Engineer: A tryptophan on a helix stands out in this site, with leucines and charged residues around it. The target is a barstar (barnase inhibitor) domain-containing protein from Erwiniaceae, and the binder is a nanobody, each numbered sequentially along its chain.

Target: MLEMHFDFSILNSRMAFYRSFAEQSGAGEHFGANLDALWDVLTGELALPARLWLYHLPPRAERGELAAIIALLEEAACELDGELILQPA

Starting nanobody: EVQLVESGGGLVQPGGSLTLSCAASGFISDAELMAWYRQAPGKKRELVAGILRNGTALYMDSVKGRFTISRDNAKNSVYLQMNSLRAEDTAVYYCAADLSEGFEEVIYWGQGTLVTVSS

In silico complex, binder last:
């Protein structure tokens, strides 16, 4: 199972998230670093099953520019019905 | 540069419906996300719904099943259909065009439209 770790106490910008995602997912240098690219990797390229560990996930009102990314992760997990697991820590 | 104008806000009873519209002055097909945010008095602005360029819709949990976001690129417009409204949905609703890519954040905001849900 592919496991990725995202600590939102450190990842405080879209740039930081995309860099970490590209490194951990194996998307590498072809990753476009945008929401469409993130969706495409999660739903079509990622080695499934996968588990995303979400440390220090901010409350909804405190997510700032990460709100869209987190919402996208939640939707992808829903779409993939157990093949992509979001694990709060 | 994108200019956004929201409309459709108003006073509605709990359980009621409203449709918010957002007219843009630039092509919204360039935005990777068109979104609705809301800000209740004394609270921070929060994402309510978004729609990706590819048509995938994103929703906050409390509005899933009640709200529907859509975009019409030909009319350069974004819509938020709000059904089964609750008092906690009372807020100023802002349309946002998120053109951010890679490491550069570029977001345009409308002026907001007030939605009041009260009996």
């Amino acid at each position: 199972m592919l496991e990725m770790h995202f600590d939102f106490s450190i990842l405080n910008s879209r740039m930081a998230f995309y860099r970490s995602f590209a490194e951990q997912s194996g998307a590498g240098e072809h990753f476009g670093a945008n929401l469409d690219a993130l969706w495409d990797v999660l739903t079509g390229e990622l080695a499934l099953p996968a588990r995303l560990w979400l440390y220090h996930l901010p409350p909804r009102a405190e997510r700032g520019e990460l709100a869209a990314i987190i919402a996208l992760l939640e939707e992808a997990a829903c779409e993939l019905d157990g093949e992509l697991i979001l694990q709060p820590a | 540069e994108v200019q956004l104008v929201e409309s459709g806000g108003g006073l509605v009873q709990p359980g009621g419906s409203l449709t918010l519209s957002c007219a843009a002055s630039g092509f919204i097909s360039d935005a990777e996300l068109m979104a609705w945010y809301r800000q209740a008095p004394g609270k921070k602005r929060e994402l309510v719904a978004g729609i990706l360029r590819n048509g995938t819709a994103l929703y906050m949990d409390s509005v899933k099943g009640r709200f529907t976001i859509s975009r019409d690129n030909a009319k350069n417009s974004v819509y938020l259909q709000m059904n089964s409204l609750r008092a906690e949905d009372t807020a100023v609703y802002y349309c946002a065009a998120d053109l951010s890519e890679g490491f550069e954040e570029v977001i345009y905001w409308g002026q907001g439209t007030l939605v009041t849900v009260s009996s």

How do they meet?

Analyst: The nanobody's CDR2 covers target L35, W39 and L72, while acidic residues in CDR1 and CDR3 pair with target R14. All structures and effects here are computed predictions, not measurements. Each mutant is compared with the reference, the best design so far.

Engineer: Should E32L go into the affinity-maturation round?

Analyst: Yes; it is predicted to boost binding, and joins the reference. In CDR1, glutamate forms a salt bridge with target R14 and a hydrogen bond to the L35 backbone. Leucine instead rests against target N34 and D36. Removing a negative charge beside D36 may outweigh the lost bonds.

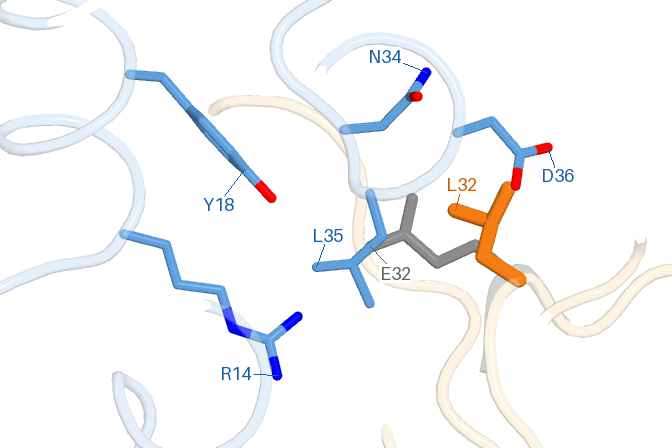
E32L, with the old side chain gray, the new one orange, and target R14, Y18, N34, L35 and D36 blue. The close-ups each come from a single predicted structure, whose polar contacts are dashed; the discussion ignores those that don't recur across predictions.

Engineer: Where does A57M sort: stronger binder, weaker binder or no change?

Analyst: Weaker binder, by prediction. Both side chains at this CDR2 position only graze target E75, so the contacts don't explain the loss.

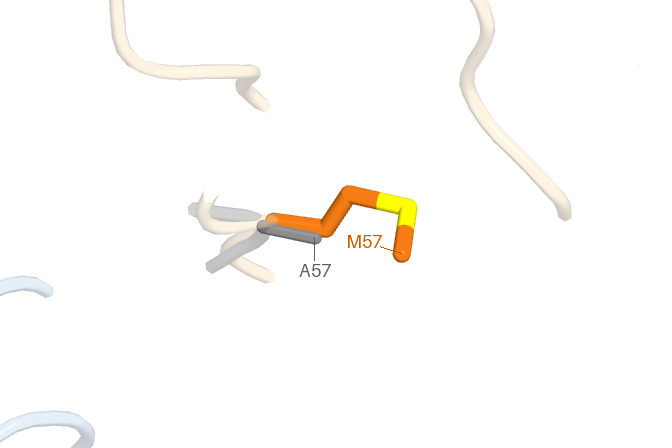
A57M, with no target residue close enough to draw.

Engineer: Does L58F reduce affinity?

Analyst: Yes, it reduces predicted affinity. This CDR2 leucine lies against target A71, L72 and E75. Phenylalanine also reaches A68, but contacts shift as far away as CDR3, suggesting that the ring nudges the binder out of position.

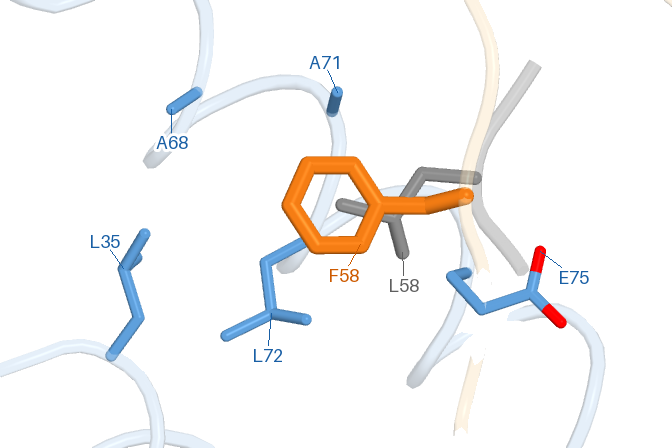
L58F beside target L35, A68, A71, L72 and E75.

Engineer: Is N54P predicted to strengthen or weaken binding?

Analyst: To weaken it greatly. The asparagine only brushes target W39, yet the mutant cannot be placed reliably. Proline may distort the CDR2 turn that positions its neighbors.

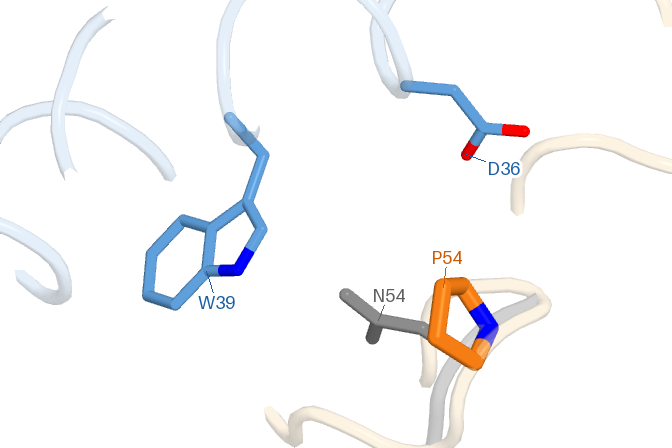
N54P near target D36 and W39.

Engineer: Any binding benefit from L32I?

Analyst: No predicted benefit, no harm, so leucine stays. Isoleucine keeps target N34 and trades D36 for L35. Either aliphatic shape seems acceptable here.

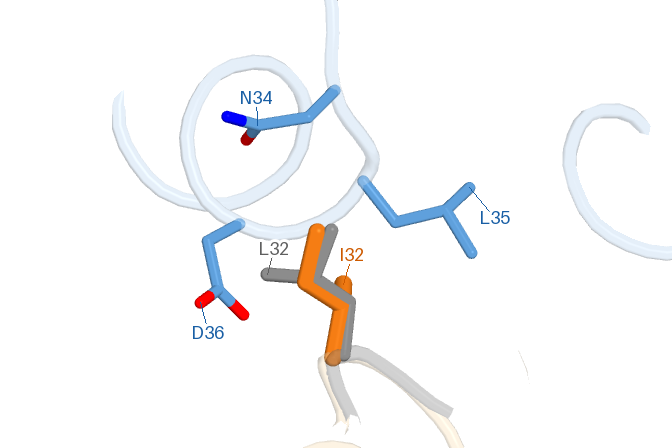
L32I beside target N34, L35 and D36.

Engineer: Should L52P go forward?

Analyst: No; it is expected to undermine binding severely. This CDR2 leucine nestles among target L35, W39 and L72, and proline yields no dependable pose. It probably leaves that hydrophobic patch unfilled and strains the backbone.

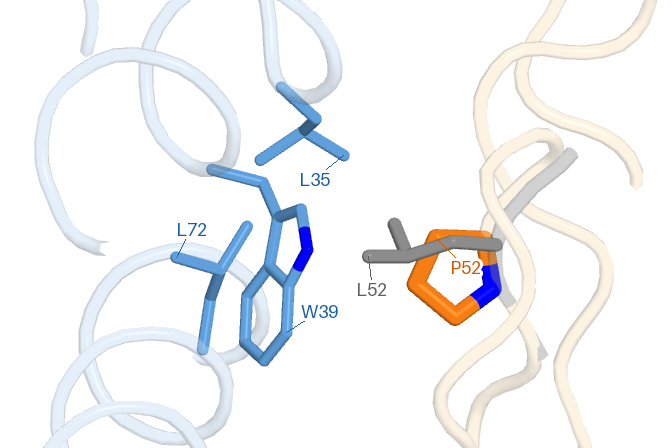
L52P laid onto the earlier design's pose, with target L35, W39 and L72.

Engineer: Which bin for G102L: stronger, weaker or unchanged?

Analyst: A much weaker binder, as modelled. The CDR3 glycine makes a backbone hydrogen bond with target A33, while the mutant's placement is uncertain. The loop may need glycine's small size or flexibility.

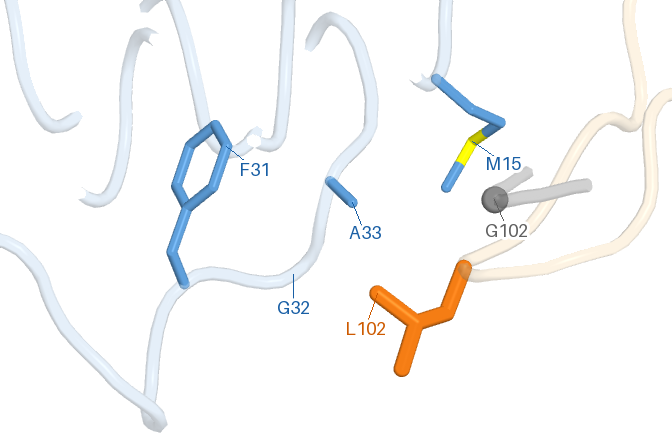
G102L near target M15, F31, G32 and A33.

Engineer: Does L32R lower affinity?

Analyst: Yes, predicted affinity drops sharply. Leucine's packing against target N34 and D36 gives way to an unresolved binding mode. This spot seems to prefer a nonpolar side chain, and target R14 may repel arginine.

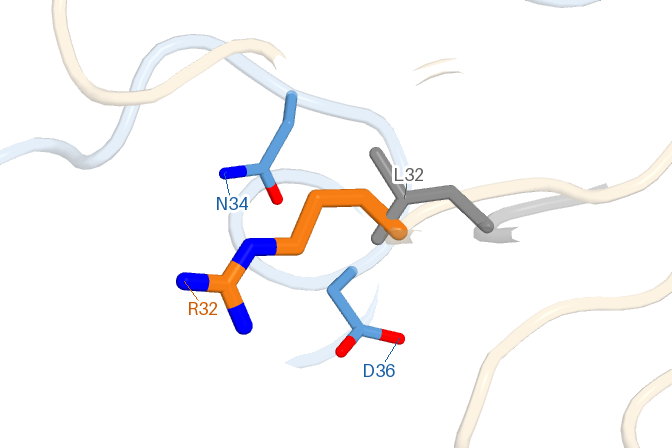
L32R beside target N34 and D36.

Engineer: Does the E101Y mutant strengthen or weaken binding?

Analyst: It is predicted to weaken it greatly, with no trustworthy pose. The CDR3 glutamate merely skims target A33 and N34, so its contacts don't account for such a large effect.

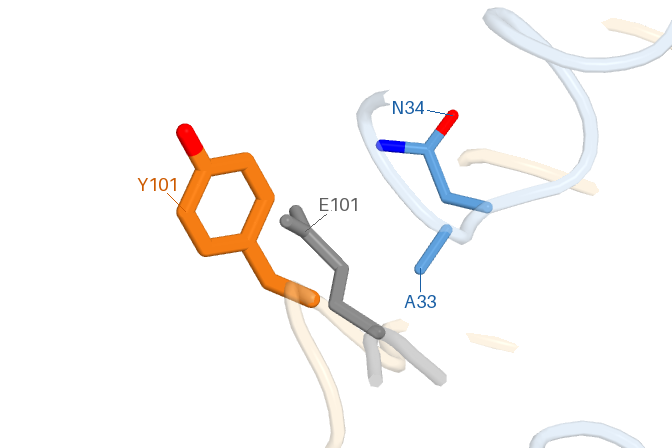
E101Y laid onto the earlier design's pose, with target A33 and N34.

Engineer: Any benefit from T56I?

Analyst: None. It's a major predicted liability. Both side chains at this CDR2 position touch target W39, but with isoleucine, binder L52 loses its contact with that ring. Threonine's smaller size or its hydroxyl may let the two share it.

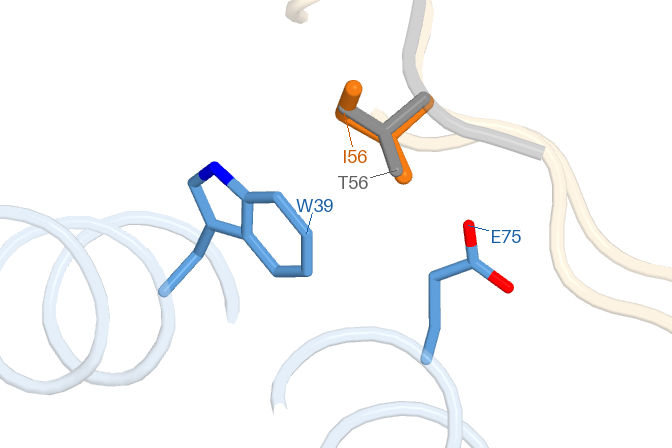
T56I beside target W39 and E75.

Engineer: Does T56L belong in the maturation round?

Analyst: No; it seriously undermines computed binding. Threonine rests on target W39, whereas leucine leaves no convincing arrangement. Two larger hydrophobic residues fare badly here, which points to size or polarity rather than branching.

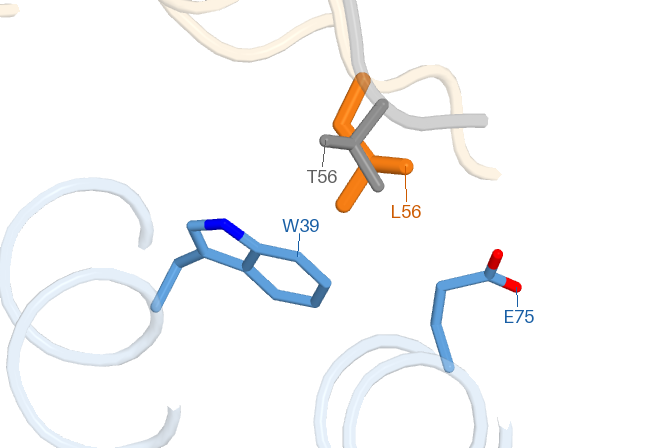
T56L near target W39 and E75.

Engineer: How would you sort L58I?

Analyst: As a predicted weaker binder. Isoleucine keeps target A71 and L72 but swaps E75 for A68, and the binder's framework M60 loses target R60. Branching nearer the backbone may change how the nanobody sits on the helix.

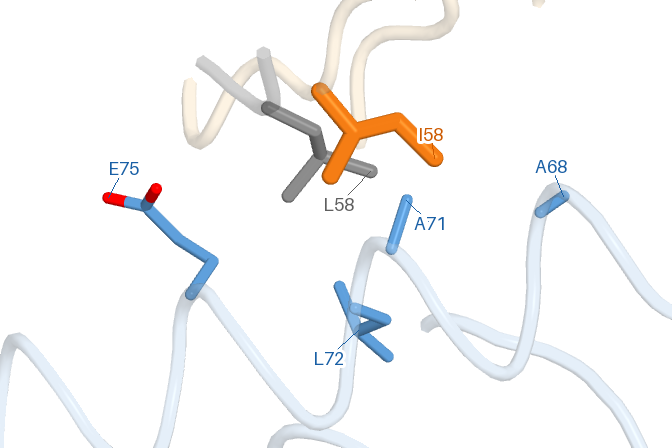
L58I against target A68, A71, L72 and E75.

Engineer: Does G102S reduce affinity?

Analyst: Yes, it reduces modelled affinity. The backbone hydrogen bond moves from target A33 to G32, and binder R53 loses its salt bridge with target D36. Even a small side chain seems to disturb the fit, though less than leucine does.

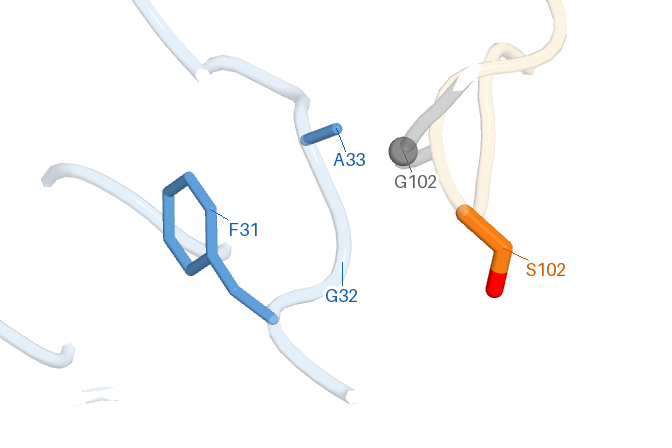
G102S, with the old binder laid onto the new pose, near target F31, G32 and A33.

Engineer: Is L52Y expected to strengthen or weaken binding?

Analyst: Expected to weaken it severely. Leucine fits among target L35, W39 and L72, but tyrosine gives no credible complex. Its long, polar-tipped ring is probably too large for that space.

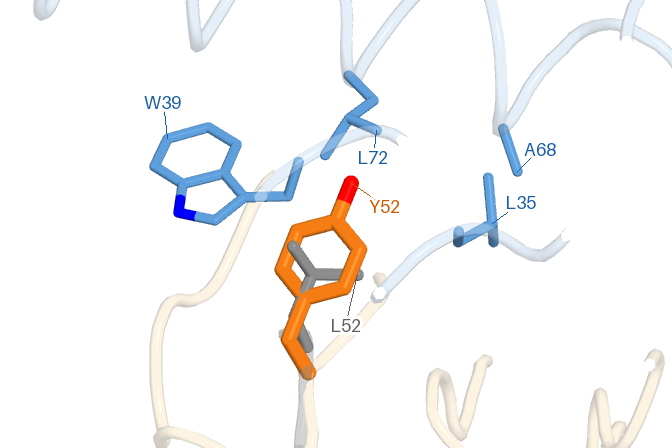
L52Y among target L35, W39, A68 and L72.

Engineer: Any binding benefit from S100I?

Analyst: Yes, a predicted benefit, and the edit enters the reference. In CDR3, serine hardly reaches target R14 and N34, while isoleucine packs against N34. Binder E105 also leaves the like-charged target E65, hydrogen-bonds to target Y18 and contacts N34.

Meanwhile, binder G102 loses its bond to target A33, and binder F103 leaves target M15. The gain may reflect the whole loop resettling as much as the new packing.

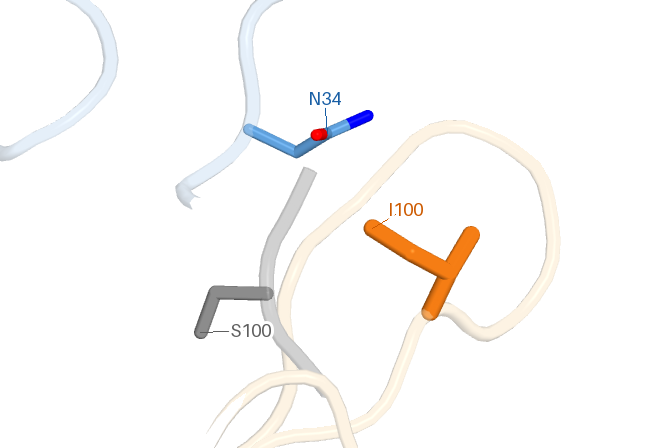
S100I, with the old binder laid onto the new pose, beside target N34.

Engineer: Should D98S go into maturation?

Analyst: No; it is predicted to undermine binding badly. This CDR3 aspartate forms a salt bridge with target R14, and with serine the pose becomes unreliable. That charge pair likely anchors the loop.

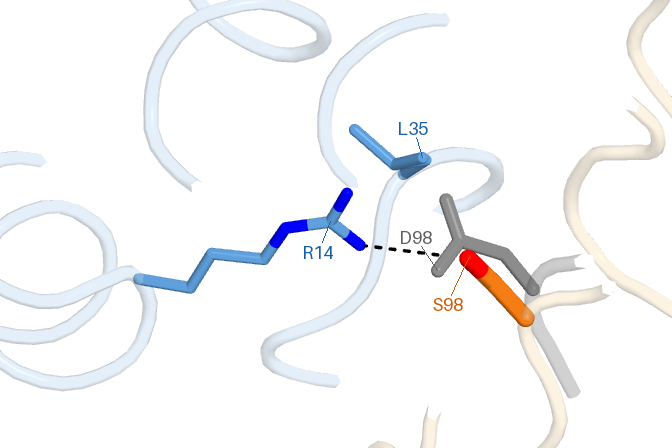
D98S near target R14 and L35.

Engineer: Stronger, weaker or no change for A57R?

Analyst: Stronger binder, by prediction, and this mutant becomes the reference. Like alanine, arginine only grazes target E75, so direct contacts offer no explanation. Since methionine hurts here, longer-range attraction to that glutamate is more plausible than an effect of size.

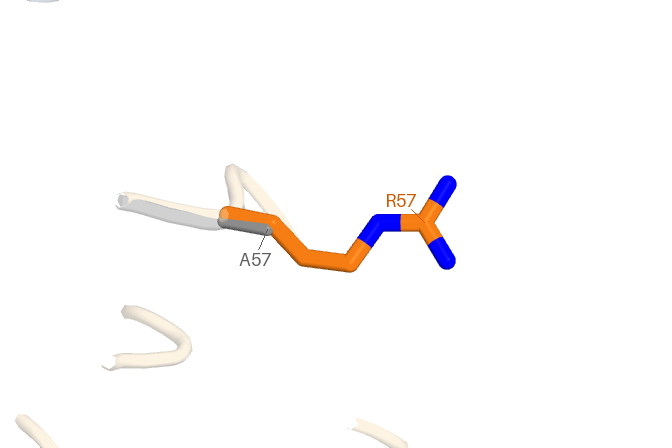
A57R, with no target residue near enough to show.

Engineer: Does L58W reduce affinity?

Analyst: Yes, predicted affinity falls steeply. Leucine's seat on target A71, L72 and E75 gives way to an uncertain placement. Tryptophan probably crowds the helix more than phenylalanine does.

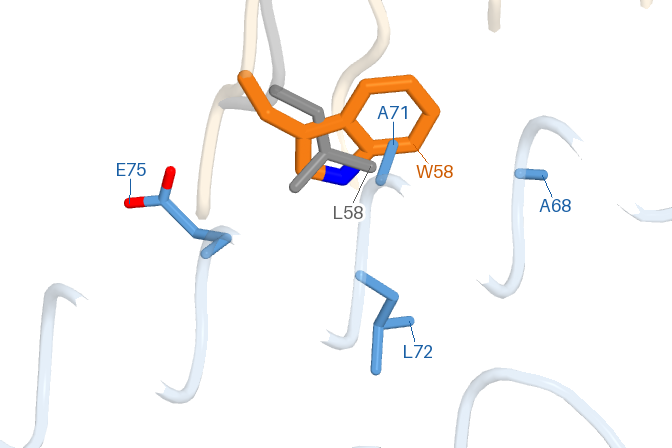
L58W near target A68, A71, L72 and E75.

Engineer: Which design ranks highest overall?

Analyst: E32L/A57R/S100I, whose predicted binding is far better than the start's, with a confidently modelled interface.

Its sequence: EVQLVESGGGLVQPGGSLTLSCAASGFISDALLMAWYRQAPGKKRELVAGILRNGTRLYMDSVKGRFTISRDNAKNSVYLQMNSLRAEDTAVYYCAADLIEGFEEVIYWGQGTLVTVSS

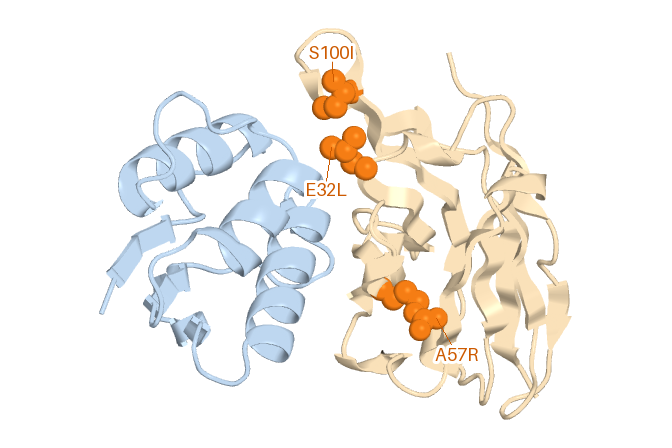
The whole final complex, with the target pale blue, the binder pale orange and the side chains that differ from the start as orange spheres.

Engineer: What does this target want from a binder?

Analyst: The predictions favor a closely fitted CDR2: leucine at 52 against target W39 and L72, threonine at 56 on W39, and leucine at 58 along A71, L72 and E75. Salt bridges flank that patch, from binder R53 to target D36 and from binder D98 and E105 to target R14.

They also favor aliphatic side chains around target N34, with leucine or isoleucine at binder position 32 and isoleucine at 100. Arginine is preferred at binder position 57, despite little direct contact.

On the binder, they disfavor aromatics at 52, 58 and 101, proline at 52 or 54, larger hydrophobic residues at 56, methionine at 57 and isoleucine at 58. They also argue against a charge at 32, removing the acid at 98, or replacing glycine at 102.